User: I want to learn what makes a nanobody (VHH) a better binder for a bacterial thioredoxin family protein, one design at a time. Both chains are numbered sequentially.
The target sequence: MAPKSGAAIQVMGTGCASCHTLLENTQEAVRSLGLNVDVEYVQDMATIAGYGVMSLPALVVHGKVVSTGKVLKPAQIEALLKDGKE
The starting nanobody: QVQLQESGGGLVQAGDSLRLSCAASGRIDDFAGVGWFRQAPGKEREFVAASWSKDQYADSVKGRFTISRNNAKNTVYLQMNSLKPEDTAVYYCVALARDSYYDDDDYHYSFYWGQGTQVTVSS

Predicted starting complex, target first:
Amino acid sequence: MAPKSGAAIQVMGTGCASCHTLLENTQEAVRSLGLNVDVEYVQDMATIAGYGVMSLPALVVHGKVVSTGKVLKPAQIEALLKDGKE
Amino acid sequence: QVQLQESGGGLVQAGDSLRLSCAASGRIDDFAGVGWFRQAPGKEREFVAASWSKDQYADSVKGRFTISRNNAKNTVYLQMNSLKPEDTAVYYCVALARDSYYDDDDYHYSFYWGQGTQVTVSS
């Protein structure tokens, strides 16, 4: 497991359009579930490489990489957040 | 798949300059980002420079190193000026590029790493 740092929910990307779309969809999913958390957008290459992420965009929940290389829809993200363990 | 080949390393004296090159086997225009990392003996790999939404540099090299690229030649460069003994390391080129194994409907970028080129700076 990569070193834990930052917010409970992180979207990792390079600033590309698909990375921003995943960020926006993740923010929508958090709002829809009524969660009181911020979604961090991580663009730092050193940090991303430290998580061992092999593909972008990536979604990281509580330090665990739950999706890579996909632009998930809000409903898909909601399902991942509900299934994620605390 | 993207293959990266670094060149330009060598043995130099403190204060010298070197220019590293990284030739890519894919279309560099499709890269979401490029960068350089380095690893000194007995240390963890550390970030040096990246170019994607903007140029980023490690504090230890800022003002001395410059990342650039030439898309027509499919080549990424690291210009290293005012070299110090603590810059001694294996330098790795890295690219974030579209993975050819996935469907076009998903934006999917993977990290690809070169095999490294040795830079040794004597005092």
């Amino acid at each position: 497991m990569a070193p834990k740092s930052g917010a409970a929910i992180q979207v990792m990307g390079t600033g590309c359009a698909s990375c921003h779309t995943l960020l926006e969809n993740t923010q929508e999913a958090v709002r829809s579930l009524g969660l009181n958390v911020d979604v961090e957008y991580v663009q730092d290459m050193a940090t991303i490489a430290g998580y061992g992420v092999m593909s972008l965009p990536a979604l990281v929940v509580h330090g665990k990489v739950v999706s890579t290389g996909k632009v998930l829809k809000p409903a898909q993200i909601e399902a991942l957040l509900k299934d994620g363990k605390e | 798949q993207v293959q990266l080949q670094e060149s330009g390393g060598g043995l130099v004296q403190a204060g010298d300059s070197l220019r590293l090159s990284c030739a890519a086997s894919g279309r560099i225009d499709d890269f979401a980002g490029v960068g350089w990392f380095r690893q000194a003996p007995g240390k963890e790999r550390e970030f040096v420079a990246a170019s994607w939404s903007k140029d980023q540099y490690a504090d230890s090299v800022k003002g001395r190193f410059t990342i650039s690229r030439n898309n027509a030649k499919n080549t990424v460069y690291l210009q290293m000026n005012s070299l110090k003994p603590e810059d001694t390391a294996v330098y790795y080129c890295v690219a974030l590029a579209r993975d050819s194994y996935y469907d076009d409907d998903d934006y999917h970028y993977s990290f690809y790493w070169g095999q490294g080129t040795q830079v040794t700076v004597s005092s």
How does this first design sit on the target?

Expert: All the structures, and every statement about binding, come from computation; nothing was measured. The target's C16 and C19 form the CxxC motif typical of thioredoxin-like proteins. The nanobody covers C16 and the loops and helix ends around it. Most of its grip comes from CDR3: F111 nestles among target I48, M54 and L56, L96 lies on T14 and L56, Y107 meets S18, and H108 meets G69. The backbones of Y109 and F111 hydrogen-bond those of L56 and M54. In CDR2, A50 touches M45, while W52 covers T14 and M45 and its side chain bonds to the backbone of Q43. Framework F37 and F47 add contacts with M45, A46 and A49. I'll call the best design at any point the incumbent.

User: Take two CDR3 substitutions, Y107F and F111L. What do they do?

Expert: Predicted binding is essentially unchanged, so the incumbent stays. F107 still rests on target S18, as Y107 did. L111 keeps its backbone bond to M54 and its contact with that side chain, but gives up I48 and L56. Leucine is nonpolar like phenylalanine, which may be why the swap is tolerated here, though it has no aromatic ring to spread over the neighbours.

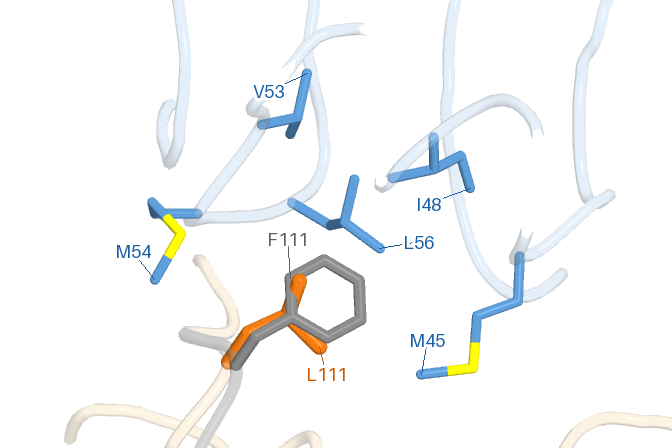
Close-up of F111L, with the old side chain in gray, the new one in orange and target residues M45, I48, V53, M54 and L56 in blue. These views use one predicted model apiece and draw its polar contacts as dashes; the text goes by what most predictions agree on, which may be fewer bonds.

User: What about W52F in CDR2 together with F111Y in CDR3?

Expert: This design is a poorer predicted binder, and neither substitution is kept. The model gives no reliable placement, so the new contacts can't be read. What was at stake is clear: W52 held T14, M45 and the backbone of Q43, and F111 filled the space by I48, M54 and L56. Tyrosine adds a polar hydroxyl to a largely oily site, a plausible cost, but the pair doesn't show which change matters more.

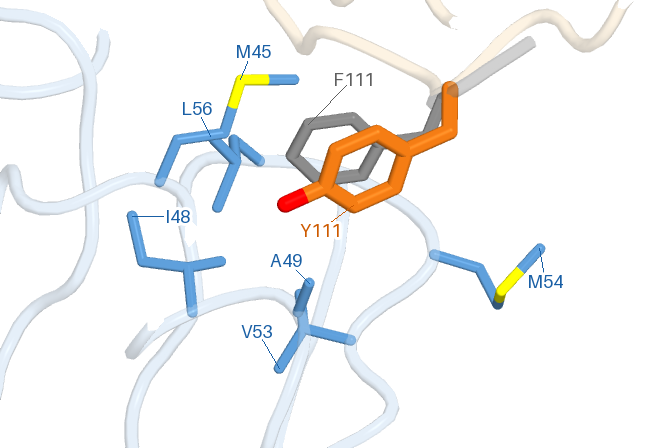
Close-up of F111Y, with target residues M45, I48, A49, V53, M54 and L56.

User: Now two neighbours late in CDR3: Y109W and S110N.

Expert: Predicted binding is stronger, and both substitutions carry forward into a new incumbent. W109 keeps the backbone bond to target L56 and now also lies against T14. S110 had only grazed M54 and S55, whereas N110 hydrogen-bonds S55. A likely reason is that asparagine's longer polar side chain suits the polar serine, but the two changes came together, so the gain can't be divided between them.

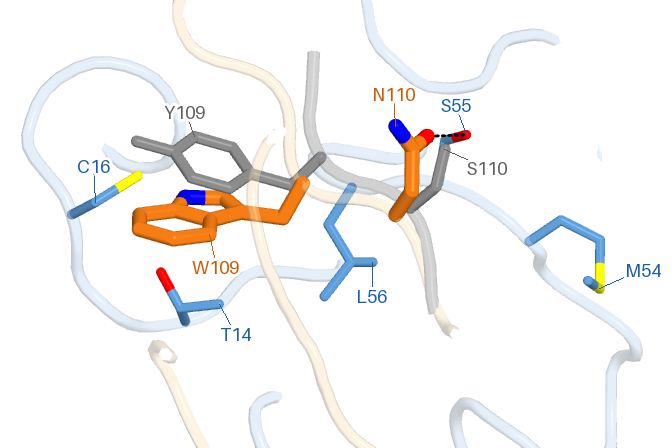
Close-up of Y109W and S110N, with target residues T14, C16, M54, S55 and L56.

User: Suppose CDR3 takes four substitutions at once: L96R, W109L, N110L and F111W?

Expert: That is a much poorer predicted binder, and the incumbent stands. With no trustworthy pose, only the old contacts can be discussed. L96 lay on T14 and L56, W109 on T14, N110 bonded to S55, and F111 sat among M45, I48, V53, M54 and L56. Placing arginine's charge where leucine met oily L56 is one probable fault, but four simultaneous changes leave the blame shared.

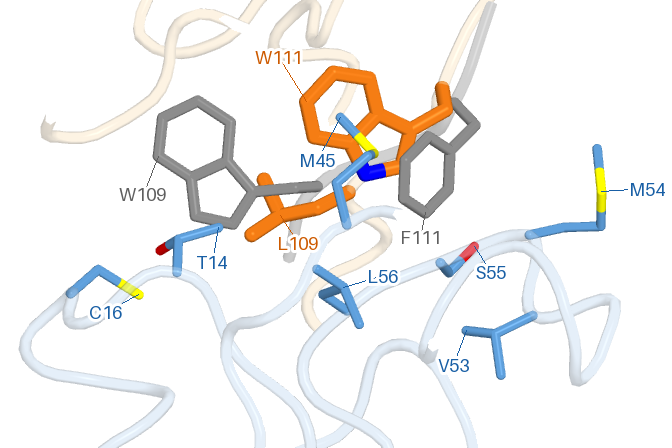
Close-up of F111W and W109L, the variant laid onto the earlier design's pose, with target residues T14, C16, M45, V53, M54, S55 and L56.

User: And arginine at two places, A32R in CDR1 and Y107R in CDR3?

Expert: Little changes: predicted binding is about the same, and neither arginine is adopted. R32 gains a contact with T14 and a side-chain bond to its backbone, where A32 had hardly reached. R107 keeps its own backbone's bond to S18 but loses the side-chain contact Y107 made there. The gain and the loss may offset each other, though the prediction doesn't separate them.

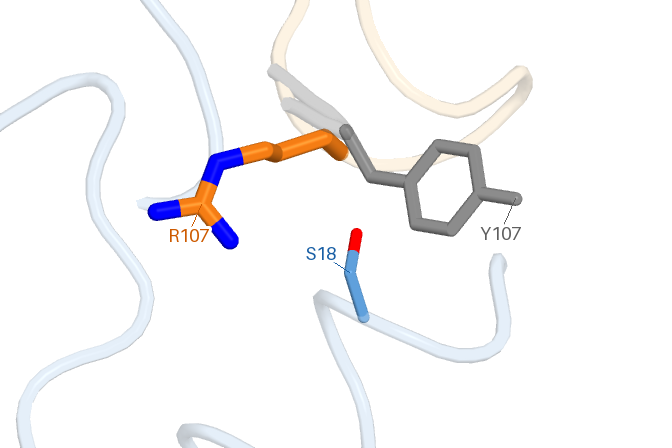
Close-up of Y107R, with target residue S18.

User: How does the incumbent take W52H in CDR2 with W109K in CDR3?

Expert: Badly: this is a poorer predicted binder, so both tryptophans stay. W52 was lying on T14, M45 and L56 and bonding to the backbone of Q43, while W109 covered T14 and bonded through its backbone to L56. The variant has no dependable pose to show what replaces these. Both substitutions remove broad aromatic surface, but the contacts alone don't establish that as the cause.

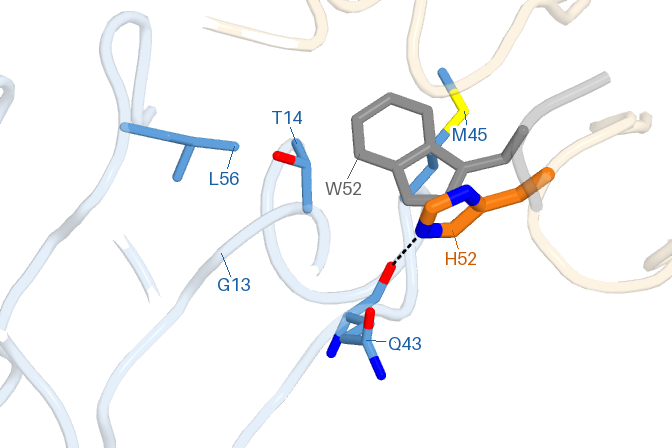
Close-up of W52H, with target residues G13, T14, Q43, M45 and L56.

User: Next, A50R in CDR2 and L96A in CDR3.

Expert: Predicted binding is much weaker, and the incumbent is unchanged. A50 is a small residue set against target M45, and L96 lies on T14 and L56. The likely trouble is size in both directions: arginine is far bulkier than alanine at 50, and alanine is too short to replace leucine's reach at 96. No reliable pose confirms this, and the two effects can't be told apart.

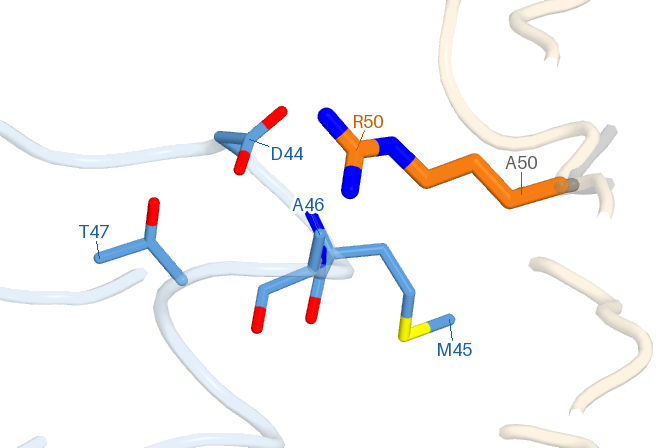
Close-up of A50R, the variant laid onto the earlier design's pose, with target residues D44, M45, A46 and T47.

User: Would Q56H in CDR2 and W109L in CDR3 be any different?

Expert: The result is again a poorer predicted binder, and neither substitution is kept. Q56 had hydrogen-bonded target D44, and W109 had rested on T14 while its backbone bonded to L56. The new pose is too uncertain to say whether H56 or L109 keeps any of this. The old contacts show what was at risk, not which change did the damage.

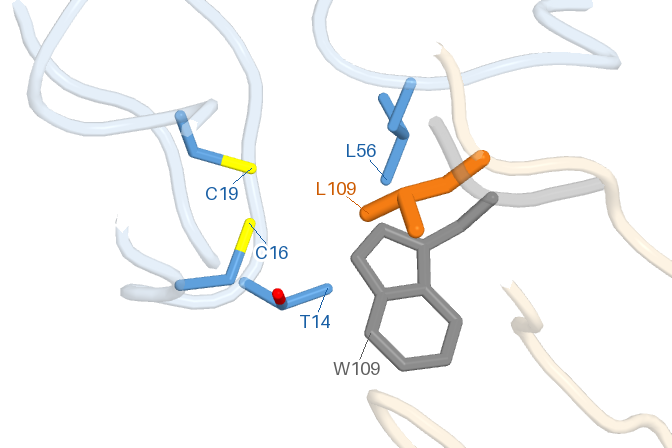
Close-up of W109L, with target residues T14, C16, C19 and L56.

User: Try W52D in CDR2 with H108V in CDR3.

Expert: This design is a better predicted binder, and both substitutions carry forward. The contacts don't explain why. D52 still touches M45, but it gives up W52's contacts with T14 and L56 and the bond to the backbone of Q43, and it places a negative charge near negative D44. V108 stays on G69, as H108 did. Elsewhere, A50, Y107 and F111 each lose a contact. Something beyond the listed contacts must favour the pair, and it remains unidentified.

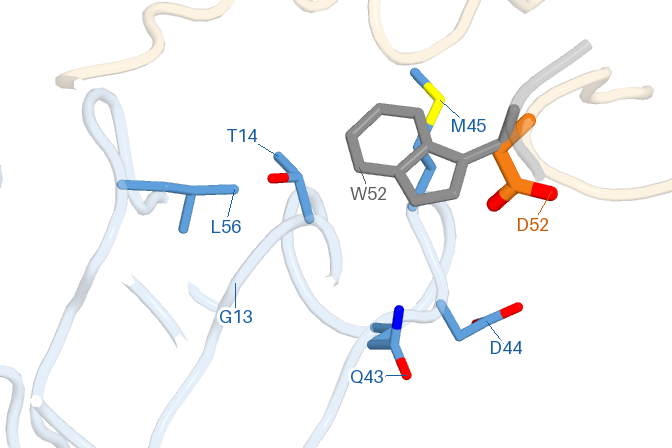
Close-up of W52D, with target residues G13, T14, Q43, D44, M45 and L56.

User: Here is a charge idea: Q56K in CDR2, alongside A32N in CDR1.

Expert: Predicted binding comes out level, so the incumbent keeps A32 and Q56. N32 touches T14 just as A32 did. K56 trades a hydrogen bond with D44 for a salt bridge, as expected from opposite charges. F111 also regains L56, and framework W113 reaches A49. Even so, no net advantage is predicted; perhaps the original glutamine already served D44 well enough.

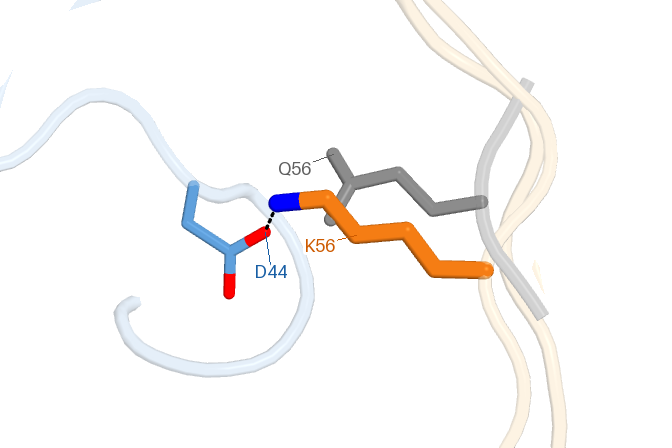
Close-up of Q56K, with target residue D44.

User: What if four positions change together: A50F in CDR2, and V108T, W109Y and F111L in CDR3?

Expert: Predicted binding is much weaker, and none of the four is kept. The incumbent had A50 just reaching M45, V108 on G69, W109 on T14 and L56 with a hydrogen bond to T14, and F111 among M45, I48, V53 and M54. The variant's pose is unreliable. Bulk at 50 is a reasonable suspect, since phenylalanine is much larger than alanine, but the other three can't be cleared or blamed individually.

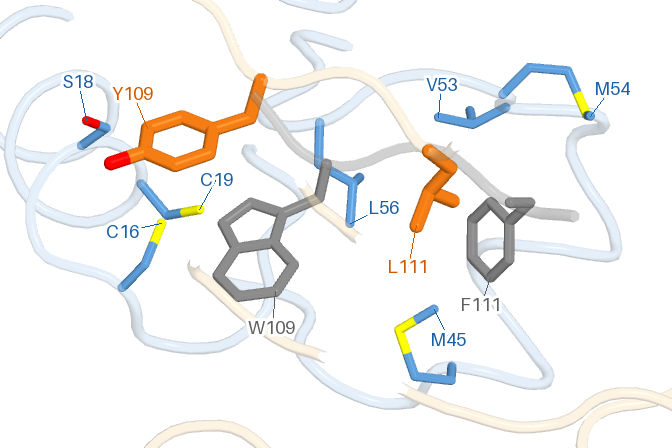
Close-up of F111L and W109Y, with target residues C16, S18, C19, M45, V53, M54 and L56.

User: And Y107N with F111W, both in CDR3?

Expert: This one is a much poorer predicted binder, so Y107 and F111 remain. Y107 lay on C16 and bonded to S18 through its backbone; F111 was surrounded by M45, I48, V53 and M54. Tryptophan is larger than phenylalanine and may not fit so crowded a spot. N107 changed at the same time, however, and there is no dependable pose to settle the matter.

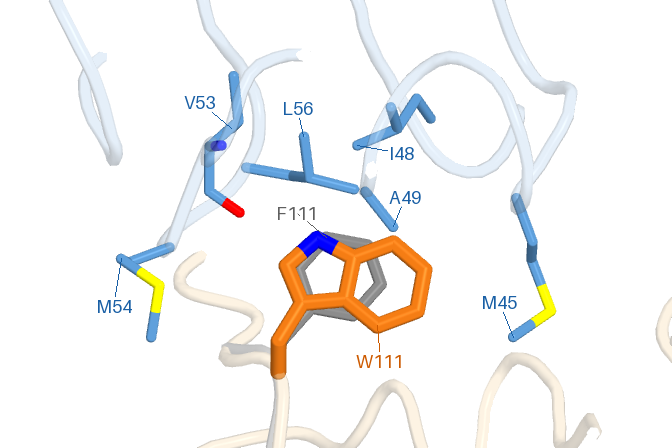
Close-up of F111W, with target residues M45, I48, A49, V53, M54 and L56.

User: How about L96K and V108F in CDR3?

Expert: Much weaker predicted binding follows, and the incumbent stays. L96 had been covering T14, M45 and L56, and V108 had been sitting on G69. Lysine brings a positive charge to a place where leucine met two oily side chains, a likely penalty. V108F may contribute as well, but without a reliable pose its share is unknown.

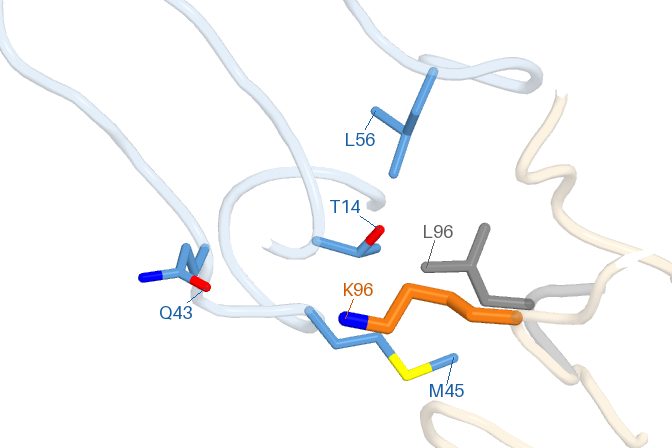
Close-up of L96K, with target residues T14, Q43, M45 and L56.

User: Now D106N and Y107P, side by side in CDR3.

Expert: The pair makes a better predicted binder, and both substitutions join the incumbent. P107 keeps the contact with C16 and the backbone bond to S18, and adds side-chain contact with S18. N106 only skims S18, much as D106 did, and no longer reaches V71. Proline's compact, nonpolar side chain may suit this spot, though the loss of a negative charge at 106 could also matter.

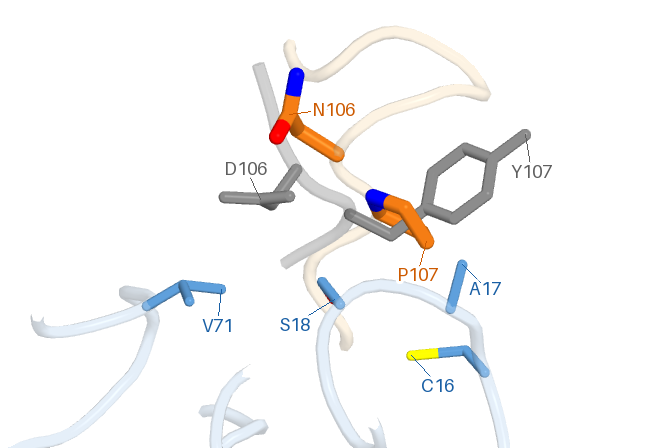
Close-up of Y107P and D106N, with target residues C16, A17, S18 and V71.

User: Does W109 still matter? Consider W109A with N106L.

Expert: Predicted binding is about equal, so N106 and W109 are retained. A109 loses the side-chain contact and hydrogen bond with T14 but keeps its backbone bond to L56. Meanwhile, L106 reaches S18 and V71, and the binder's Y102 gains K70 and V71, while P107 loses its side-chain contact with S18. New nonpolar contact from leucine may compensate for the missing tryptophan, so this doesn't show that W109 is dispensable by itself.

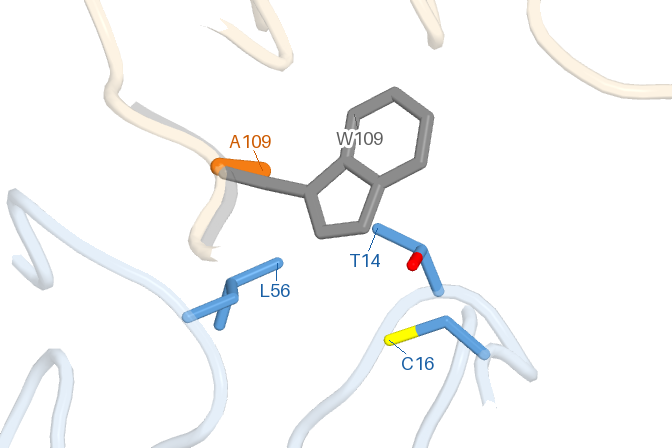
Close-up of W109A, with target residues T14, C16 and L56.

User: Then D52Y in CDR2 with P107M in CDR3?

Expert: Predicted binding is weaker, and D52 and P107 stay. Y52 looks busy, bonding to the backbones of G13 and Q43 and touching Q43 and M45, whereas D52 touched M45, bonded to its backbone and sat near like-charged D44. M107, however, loses side-chain contact with C16 and S18, keeping only the backbone bond to S18. That loss may outweigh the gains at 52, but the pair leaves this open.

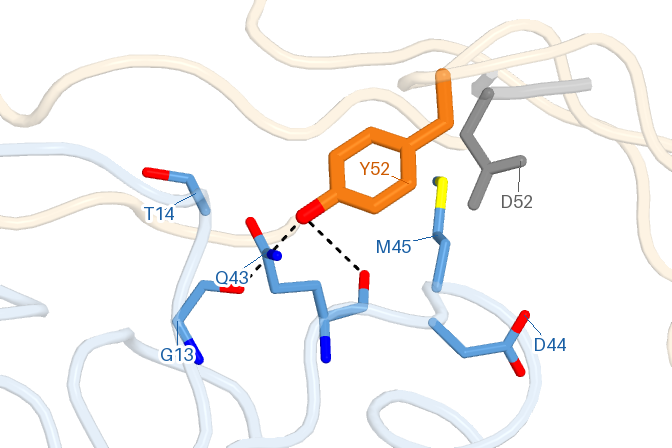
Close-up of D52Y, with target residues G13, T14, Q43, D44 and M45.

User: And N106S with F111Y, again in CDR3?

Expert: The outcome is a much poorer predicted binder, with neither substitution kept. Yet Y111 retains M45, I48, V53, M54 and the backbone bond to M54, losing only A49. S106 loses a faint touch on S18, A50 regains M45, and D52 no longer sits close to D44. These small shifts don't account for so large a drop. Tyrosine's added polarity among oily neighbours may contribute.

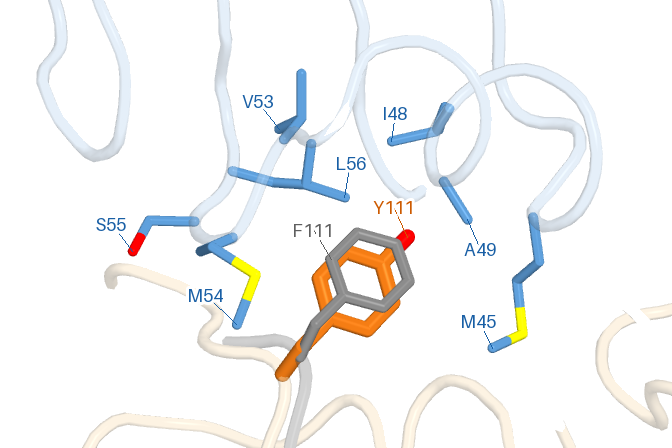
Close-up of F111Y, with target residues M45, I48, A49, V53, M54, S55 and L56.

User: Consider four more together: V34A in CDR1, S53R in CDR2, and A97I and W109Y in CDR3.

Expert: Predicted binding is stronger, and all four substitutions enter the incumbent. R53 hydrogen-bonds Q43, where S53 had no steady contact; arginine's long, polar side chain is a plausible help. Y109 keeps T14 and the backbone bond to L56 and adds C16, but loses W109's hydrogen bond to T14. A34 still only grazes M45, I97 touches nothing steadily, and F111 loses A49. The credit belongs to the group.

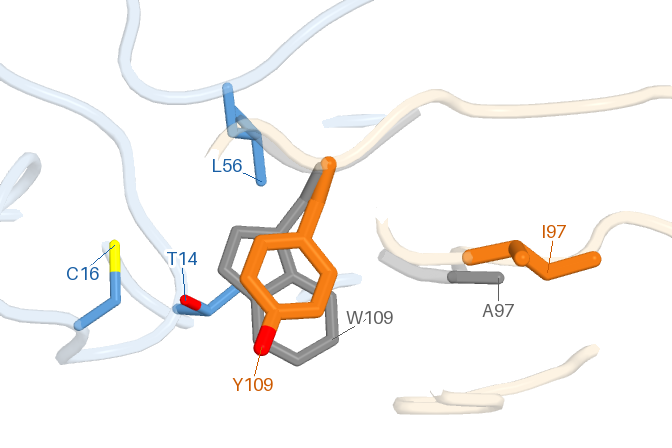
Close-up of W109Y and A97I, with target residues T14, C16 and L56.

User: So which design finishes ahead, and what does this target want from a binder?

Expert: The incumbent from that exchange is the overall best, and a much better predicted binder than the start, though its modelled interface is only moderately confident. It differs by V34A, W52D, S53R, A97I, D106N, Y107P, H108V and S110N; position 109 is back to its original tyrosine.
The final design: QVQLQESGGGLVQAGDSLRLSCAASGRIDDFAGAGWFRQAPGKEREFVAASDRKDQYADSVKGRFTISRNNAKNTVYLQMNSLKPEDTAVYYCVALIRDSYYDDDNPVYNFYWGQGTQVTVSS

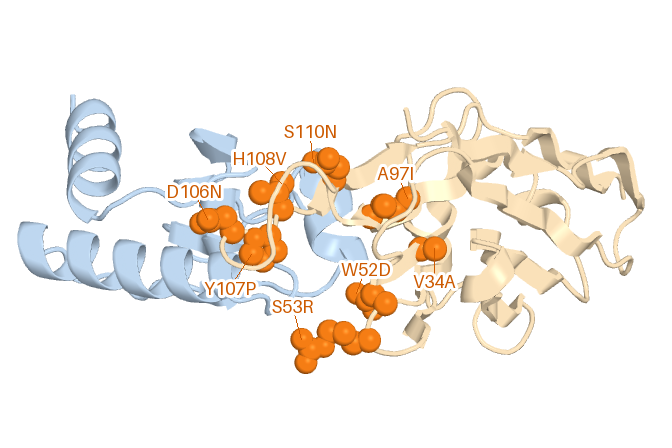
The whole final complex, with the target in pale blue, the binder in pale orange and the side chains that differ from the start as orange spheres.

The predictions favor an oily centre with polar contacts around it. Keep phenylalanine at 111, against M45, I48, V53, M54 and L56: tyrosine and tryptophan each appear only in weaker designs, while leucine is neutral once and part of a much weaker design once. Keep leucine at 96, facing T14, M45 and L56; arginine, lysine and alanine all accompany large losses. Keep position 50 small, since arginine and phenylalanine do too.

Around that centre, proline at 107 suits C16 and S18, and valine at 108 suits G69. Asparagine at 110 can bond S55, arginine at 53 can bond Q43, and glutamine at 56 already serves D44. Position 109 is more forgiving: tryptophan and tyrosine both appear in improved designs, and alanine is neutral in one pairing. Aspartate at 52 is favored, but its contacts don't say why. Avoid charge at 96, bulk at 50 and added polarity at 111. Nearly all of this rests on substitutions made together, so treat each lesson as a lead to test singly.